The target is a DUF2922 domain-containing protein from an uncultured Clostridium species.

Target sequence: MFEKVLVMTFTNGTGKKFSLKLKDLVEDLDQVALVEIMDTIIENEIFTVGDYPLIEKVKCELIATETTPFKVA

Starting antibody Fv, numbered sequentially along each chain: VH: QVQLQQSGAELVRPGASVTLSCKASGYYITIHEIHWVKQTPVHGLEWIGTIDTDDGKTAYNQKFKGKAILTAGKSSSTAYMELRSLTSEDSAVYYCTGEDGNGHYWGQGTLVTVSA VL: DVVMTQTPLSLPVSLGDQASISCRSSQSLLDKYGYNLLHWYLQKPGQSPNLLIYKASNRKSGVPDRFSGSGSGTDFTLKISRVEAEDLGVYFCSQDLSIPLTFGGGTKLEIK

Backbone model:
């Protein structure tokens, strides 16, 4: 079983770092698409943390988890 | 919504060390800045320091430098605080708190009792 | 360090009374955006502090409207218009404009 979580890290208007998680990715995204998603989040103020918008991109990470079951009989 | 879950109560002897943990969890949002606060009846609430669980960067209250050491597990979003060379003055409830720009979320607290 | 001075230390009330708690800071708590970085918490017996009011006057979601905060700069007030039994406990103000973070000494709201 293979799970992918996209973790996008931003600073908000107070300079504090926060991460948004996007789960259940159905497609692989390249760097250009990921940057465009993060830019869209900032430019359209889609998310705020407290009363402060996210204002600066810090990093983007894909965390993939693979579960390999083993037969024990 | 973000939650802070702290490790359980500690009963320790003078001169020992103890490490407390604080795990931040959120479904869609993760905070990285975790603060530690000591509470005693005599001194009230005292800020110990802060750590960014993403990069491990710390800042300390001068009063607690050398007493407290803050570290982080990045992949687990967990902050740790080691209290060294324990004395009875270190007996307290210790809280972790998370910052979201509109004040702080608080963990449930960890009681540390230092007894001979 | 920013010193937070909270008065009174103890506030005995009857249920239904109005209560007023003062918090003064040794320096202005206004940030560069014009927000007062002063927060109010209630700590009920056996619990951690819970946020009531953030940035001087904003009620946290789920906090009853009988709680109100006011003030700016160095002088702040928390008011409870009609005290209920669930409001009893210790109230703290705090500032997070600068490190070290500092707290008021607390006000115990209790039945007279």
């Amino acid at each position: 079983m293979f799970e992918k979580v996209l973790v996008m890290t931003f600073t908000n208007g107070t300079g504090k770092k926060f991460s948004l998680k996007l789960k259940d990715l159905v497609e692989d995204l390249d760097q250009v698409a990921l940057v465009e998603i993060m830019d869209t989040i900032i430019e359209n103020e889609i998310f705020t943390v407290g009363d402060y918008p996210l204002i600066e991109k810090v990093k983007c990470e894909l965390i993939a988890t693979e579960t390999t079951p083993f037969k024990v009989a | 919504q973000v939650q802070l879950q702290q490790s359980g109560a500690e009963l320790v002897r003078p001169g020992a060390s103890v490490t407390l943990s604080c795990k931040a969890s959120g479904y869609y949002i993760t905070i990285h800045e975790i603060h530690w606060v000591k509470q005693t009846p005599v001194h009230g609430l005292e800020w110990i320091g802060t750590i960014d669980t993403d990069d491990g960067k710390t800042a300390y209250n001068q009063k607690f430098k050398g007493k407290a050491i803050l570290t982080a597990g990045k992949s687990s979003s967990t902050a740790y605080m080691e209290l060294r060379s324990l004395t009875s003055e270190d007996s307290a409830v210790y809280y972790c708190t998370g910052e979201d720009g509109n004040g702080h979320y608080w963990g449930q607290g960890t009681l540390v009792t230092v007894s001979a | 360090d920013v010193v937070m001075t909270q008065t009174p230390l103890s506030l005995p009330v009857s249920l239904g009374d109005q209560a007023s708690i003062s918090c003064r800071s040794s320096q202005s708590l206004l940030d560069k955006y014009g927000y007062n970085l002063l927060h109010w918490y209630l700590q009920k017996p056996g619990q951690s502090p819970n946020l009531l009011i953030y940035k001087a006057s904003n009620r946290k979601s789920g906090v009853p409207d009988r709680f109100s905060g006011s003030g700016s700069g160095t002088d702040f007030t928390l008011k409870i218009s009609r005290v209920e039994a669930e409001d009893l406990g210790v109230y703290f103000c705090s500032q997070d404009l600068s490190i070290p973070l500092t707290f008021g000494g607390g006000t115990k709201l209790e039945i007279k």

Every structure here, and every gain, loss or tie in binding, is computed rather than measured.

## Step 1

Q: What would you expect VH Y27H + VL Y54R to do to binding, if anything?

A: Probably nothing much. In the VL framework, Arg54 forms a salt bridge with target Asp51, which the tyrosine only grazed. In CDR-H1, however, His27 gives up the tyrosine's packing against target Lys23, and VH Gly26 loses its backbone hydrogen bond to target Lys21. Gain and loss may cancel, and the starting design remains the parent.

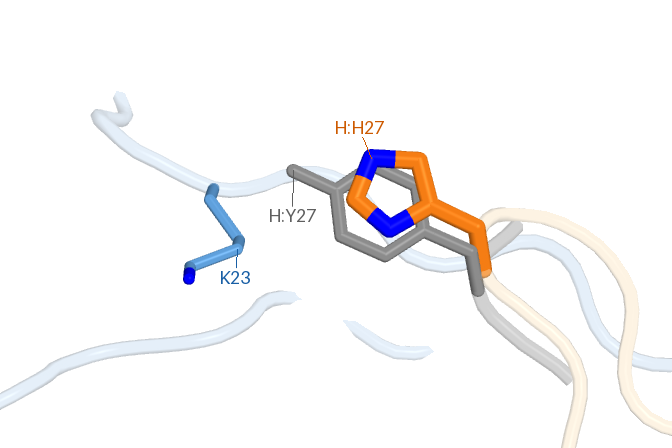
VH Y27H near target Lys23, with the old side chain gray, the new one orange and target residues blue. Throughout, dashed lines are the polar contacts of just the one model drawn; only those that persist from model to model count as bonds in the text.

## Step 2

Q: Hypothetically, would VH Y27N + VL L37M make binding worse or better?

A: Worse, by prediction. Asparagine lacks the ring that VH Tyr27 lays against target Lys23, while VL Leu37 in CDR-L1 only brushes target Tyr52. The variant cannot be placed reliably on the target, so its contacts offer no explanation. Both mutations are dropped.

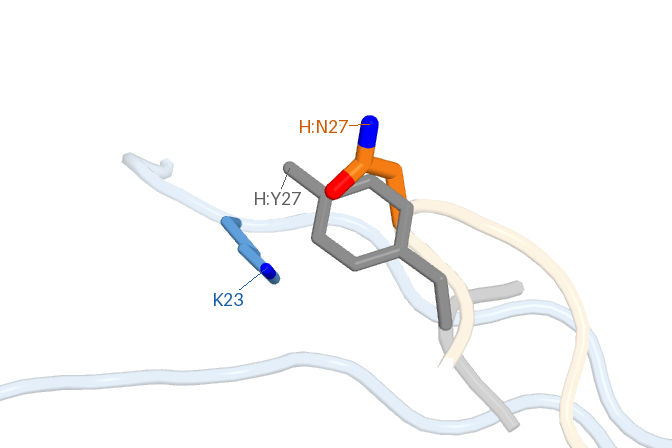
VH Y27N beside target Lys23.

## Step 3

Q: Does the VH I31F + D54E variant hold the target as well as the parent?

A: No, it is predicted to hold on less well. In the parent, VH Ile31 packs against target Phe18, and Asp54 in CDR-H2 pairs with target Lys17 and Lys59. Both replacements are larger and could disturb the fit, but the modelled binding mode is too uncertain to tell. The parent stays.

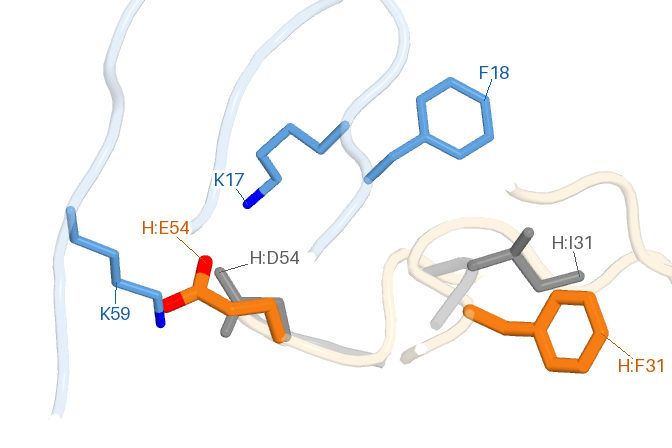
VH I31F + D54E laid onto the parent's pose, with target Lys17, Phe18 and Lys59.

## Step 4

Q: Briefly, what does VH D54E + H104W do to binding?

A: It improves predicted binding. VH Glu54 keeps both salt bridges and, being one carbon longer, also packs against target Lys17 and Lys59. Trp104 in CDR-H3 just reaches target Lys16, where histidine had no lasting contact. Elsewhere, VH Ile29 leaves target Leu20. The credit cannot be divided, though the result casts suspicion on Phe31 in step 3. This variant becomes the parent.

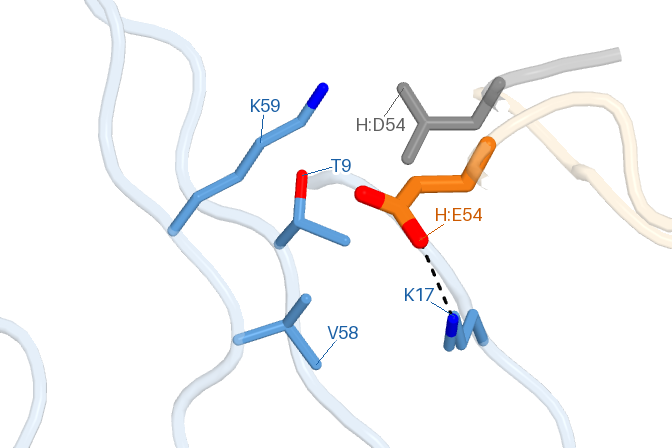
VH D54E among target Thr9, Lys17, Val58 and Lys59.

## Step 5

Q: Will the target be bound less tightly after VH E54D + G101L?

A: Yes, far less tightly in the model. VH Asp54 retains the salt bridges but loses the packing. In CDR-H3, Gly101 lies lightly along target Val49, Gly50 and Asp51, whereas leucine packs on Val49. That added contact may cost the loop the flexibility glycine allows. Neither mutation is kept.

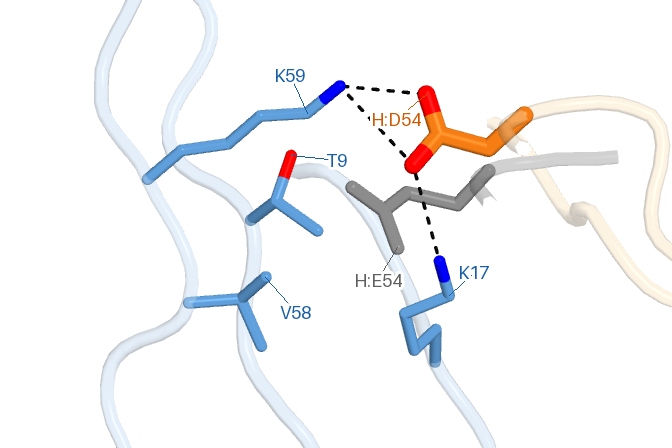
VH E54D with target Lys17 and Lys59.

## Step 6

Q: If the parent acquires VH E54D + W104Y, which way does binding move?

A: Sharply downward, most likely. VH Asp54 still pairs with both lysines, but stops packing on target Lys59 and sits near the like-charged target Glu61. VH Tyr104 loses tryptophan's light touch on target Lys16, and CDR-H1 contacts with target Lys21 and Lys23 also go. The parent is unchanged.

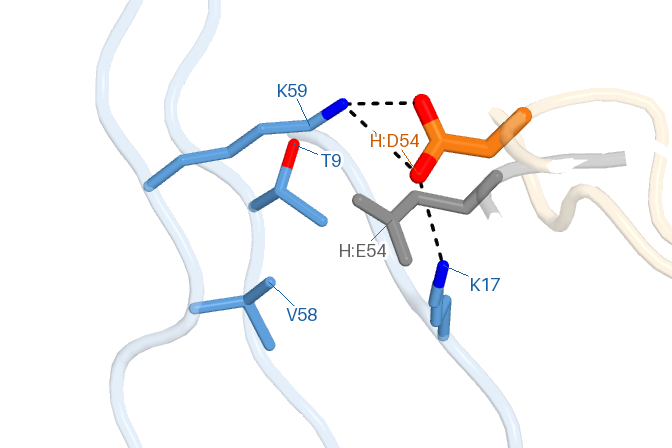
VH E54D near target Thr9, Lys17, Val58 and Lys59.

## Step 7

Q: What would you expect from VH I29L + N102S?

A: Probably stronger binding. In CDR-H1, Ile29 packs on target Val49, while leucine, branching farther from the backbone, reaches target Phe18 too. In CDR-H3, Ser102 hydrogen-bonds to target Asp51, where the parent's asparagine had no stable partner. Either gain could outweigh a lost hydrogen bond between VH Thr30 and target Lys21. Both mutations carry forward.

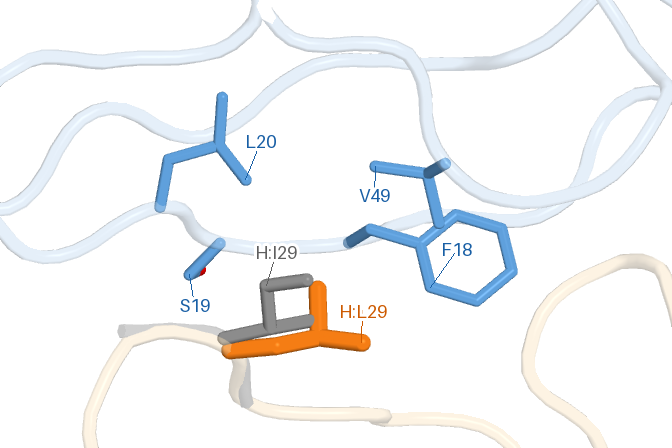
VH I29L with target Phe18, Ser19, Leu20 and Val49.

## Step 8

Q: Would VH Y28D + E54N make this a worse binder or a better one?

A: Much worse, the prediction says. VH Asp28 preserves the backbone hydrogen bond with target Lys21 and adds a salt bridge to target Lys23. Neutral VH Asn54, however, forfeits both of glutamate's salt bridges and only packs on target Lys17. Removing an acid from between two lysines is the likelier cause. The pair is discarded.

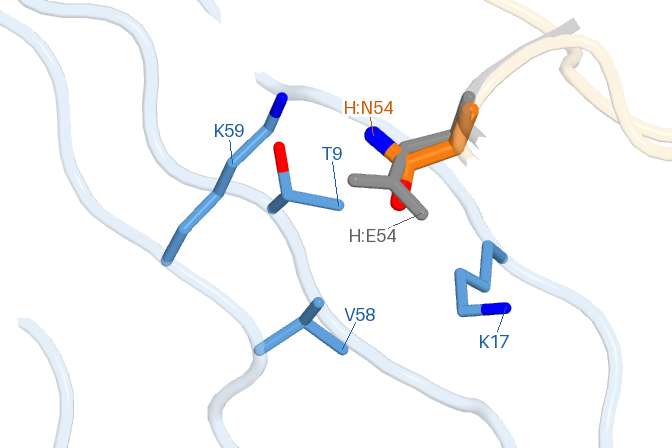
VH E54N beside target Lys17 and Lys59.

## Step 9

Q: Does the VH E99T + VL L30V variant still hold on as well as before?

A: Yes, and it is expected to hold better. In CDR-H3, Thr99 trades glutamate's salt bridge with target Lys16 for packing against that residue. VL position 30 has no persistent target contact either way, but VL Lys55 gains a hydrogen bond to target Tyr52. The contacts only partly explain the improvement. This is the new parent.

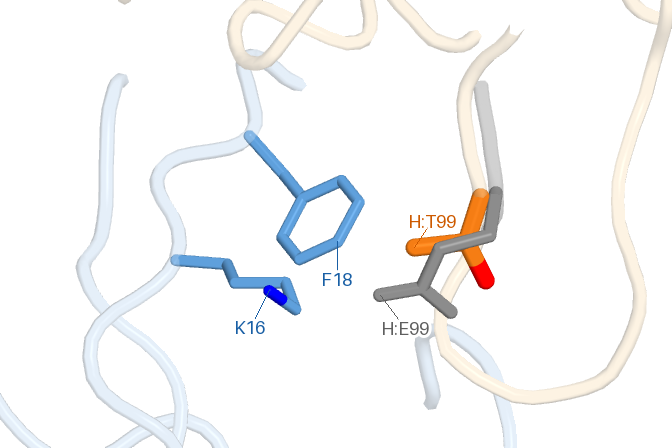
VH E99T with target Lys16 and Phe18.

## Step 10

Q: In short, how does VH T30R + T99R affect binding?

A: It severely impairs modelled binding. VH Arg30 keeps threonine's backbone hydrogen bond with target Ser19 but brings positive charge near target Lys21. VH Arg99 replaces packing on target Lys16 with another like-charge encounter. VH Gly101 and Ser102 also lose their hydrogen bonds to target Asp51. Repulsion from this lysine-rich face is a plausible cause, and the parent stands.

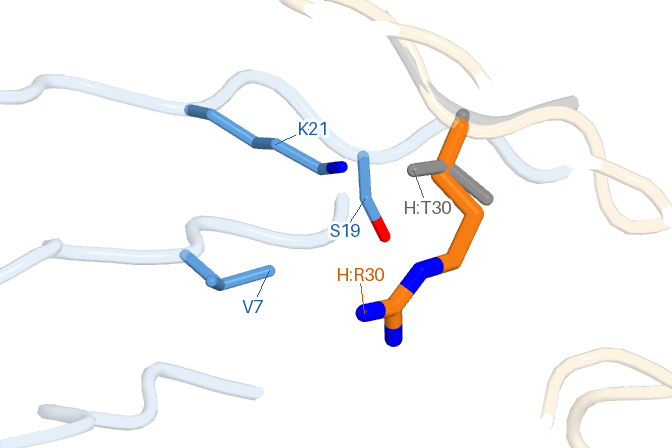
VH T30R near target Val7, Ser19 and Lys21.

## Step 11

Q: Will the target be held less tightly after VH T99E + S102I?

A: Yes, less tightly by prediction. VH Glu99 restores the salt bridge to target Lys16. VH Ile102 packs on target Gly50 but, lacking a hydroxyl, loses serine's hydrogen bonds to target Asp51. VH Asp100 loses its backbone bond with Gly50 as well. The regained charge pair apparently cannot compensate, so neither mutation stays.

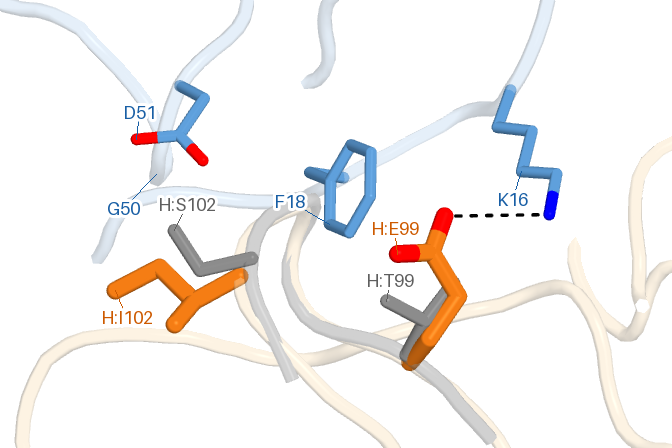
VH T99E + S102I with target Lys16, Phe18, Gly50 and Asp51.

## Step 12

Q: Suppose the parent gains VH E54W + G101V. Where does binding go?

A: Steeply down, most likely. Tryptophan cannot replace the salt bridges from VH Glu54 to target Lys17 and Lys59, and a branched valine might strain the backbone where VH Gly101 bonds to target Asp51. These are chemical guesses, since no dependable pose emerges. The parent is retained.

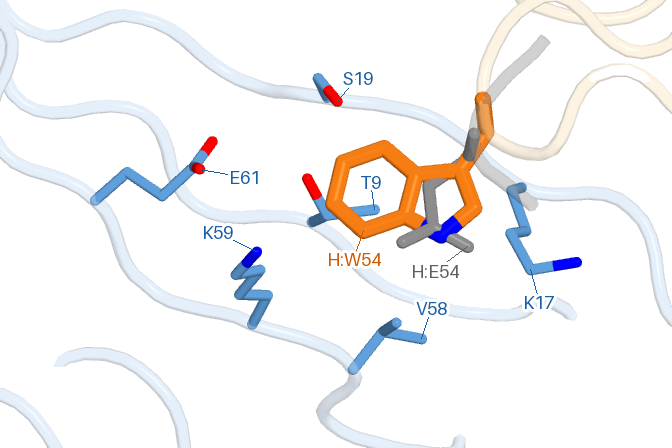
VH E54W among target Lys17, Ser19, Lys59 and Glu61.

## Step 13

Q: What, if anything, should VH E54D + VL L37I do to binding?

A: Probably weaken it. VL Ile37 skims target Tyr52 just as leucine does. VH Asp54 again keeps its salt bridges while losing the packing on target Lys17 and Lys59, and VL Lys55 loses its hydrogen bond to Tyr52. This suggests that length matters at VH position 54 as well as charge. Both mutations are set aside.

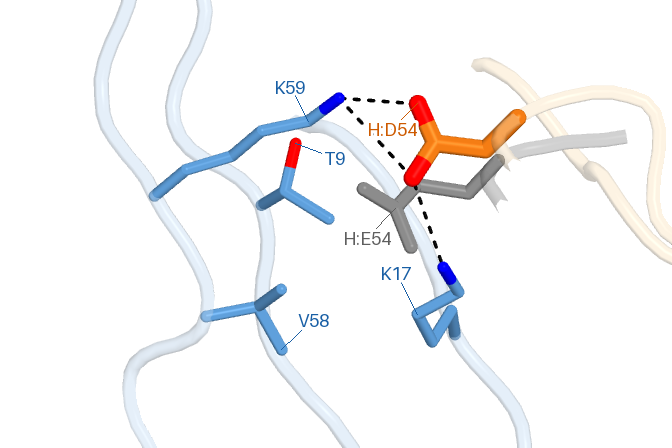
VH E54D facing target Lys17, Val58 and Lys59.

## Step 14

Q: Hypothetically, would VH G26D + L29V leave binding worse or better?

A: Far worse, as computed. VH Asp26 keeps glycine's backbone hydrogen bond to target Lys21 and adds no salt bridge. The shorter VH Val29 still meets target Val49 but no longer reaches target Phe18, and VH Ser102 loses a hydrogen bond to target Asp51. Poorer hydrophobic filling may be responsible, though replacing glycine could also hurt. The parent stays.

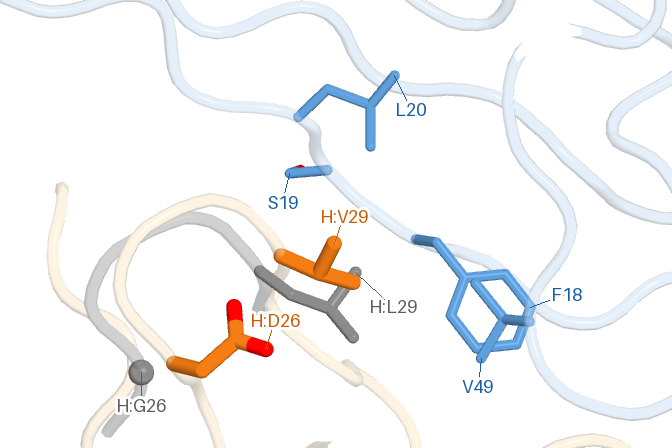
VH G26D + L29V with target Phe18, Ser19, Leu20 and Val49.

## Step 15

Q: Does the VL Y35K + L37I variant grip the target as well as the parent?

A: No, its predicted grip is much weaker. In CDR-L1, Tyr35 packs on target Asp51 and Tyr52 and hydrogen-bonds to the Asp51 backbone. Lysine makes no lasting contact despite the nearby acid, and the CDR-H3 bonds to Asp51 vanish too. VL position 37 keeps its faint touch on Tyr52, so the lost ring is the main suspect. Neither mutation is adopted.

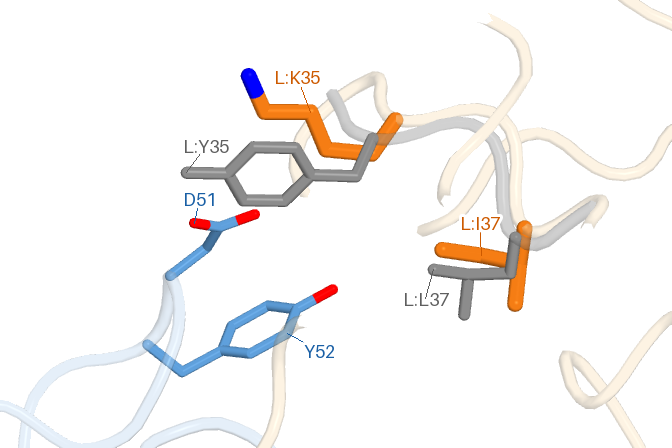
VL Y35K + L37I beside target Asp51 and Tyr52.

## Step 16

Q: Briefly, what about VH E54D + T99G?

A: It greatly impairs predicted binding. Aspartate shortens the side chain serving target Lys17 and Lys59, and glycine removes the one packed against target Lys16. With no trustworthy placement of the variant, the cause stays uncertain. The parent is kept.

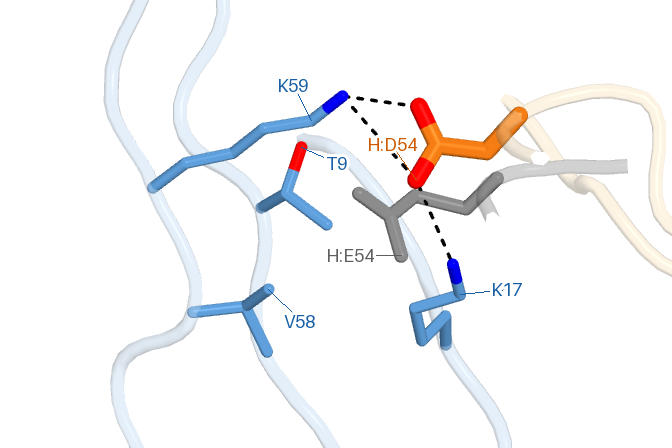
VH E54D with target Thr9, Lys17, Val58 and Lys59.

## What the target wants

The best design comes from step 9 and carries VH I29L + D54E + E99T + N102S + H104W and VL L30V. It is predicted to bind far better than the starting design, with a confidently modelled interface.

Final sequence: VH: QVQLQQSGAELVRPGASVTLSCKASGYYLTIHEIHWVKQTPVHGLEWIGTIDTEDGKTAYNQKFKGKAILTAGKSSSTAYMELRSLTSEDSAVYYCTGTDGSGWYWGQGTLVTVSA VL: DVVMTQTPLSLPVSLGDQASISCRSSQSLVDKYGYNLLHWYLQKPGQSPNLLIYKASNRKSGVPDRFSGSGSGTDFTLKISRVEAEDLGVYFCSQDLSIPLTFGGGTKLEIK

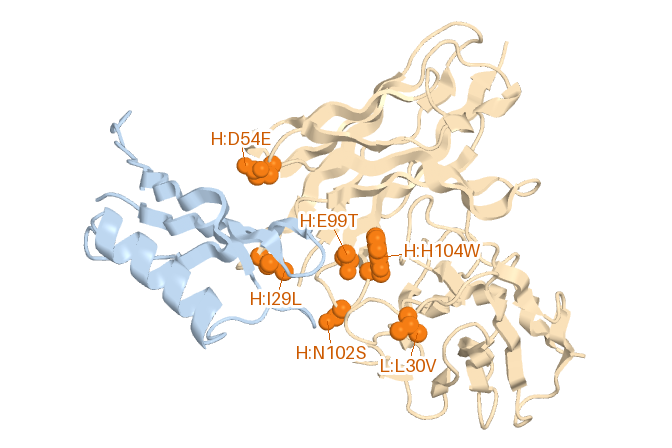
The final complex, with the target pale blue, the binder pale orange and side chains that differ from the start as orange spheres.

The predictions favor a CDR-H1 that runs along the target's strand, making backbone hydrogen bonds to Ser19 and Lys21. Its hydrophobic VH Leu29 and Ile31 cover target Phe18, Leu29 also reaches Val49, and VH Tyr27 rests on target Lys23.

For the target's lysines, they favor well-placed acids: VH Glu33 at Lys16, Asp55 at Lys17, and the longer glutamate at VH position 54 spanning Lys17 and Lys59. More acid is not always better, as the preferred design has a neutral threonine at VH position 99.

At the target's Gly50 to Tyr52 loop, they favor backbone hydrogen bonds from VH Asp100 and Gly101, a small hydroxyl at VH position 102, aromatic VL Tyr33 and Tyr35, and VL Lys55 opposite Asp51.

They disfavor arginines facing the lysines, a shortened or uncharged VH position 54, bulk at VH position 101, a smaller VH position 29 and loss of the VL Tyr35 ring. Since every mutation was tested in a pair, each of these preferences is an inference.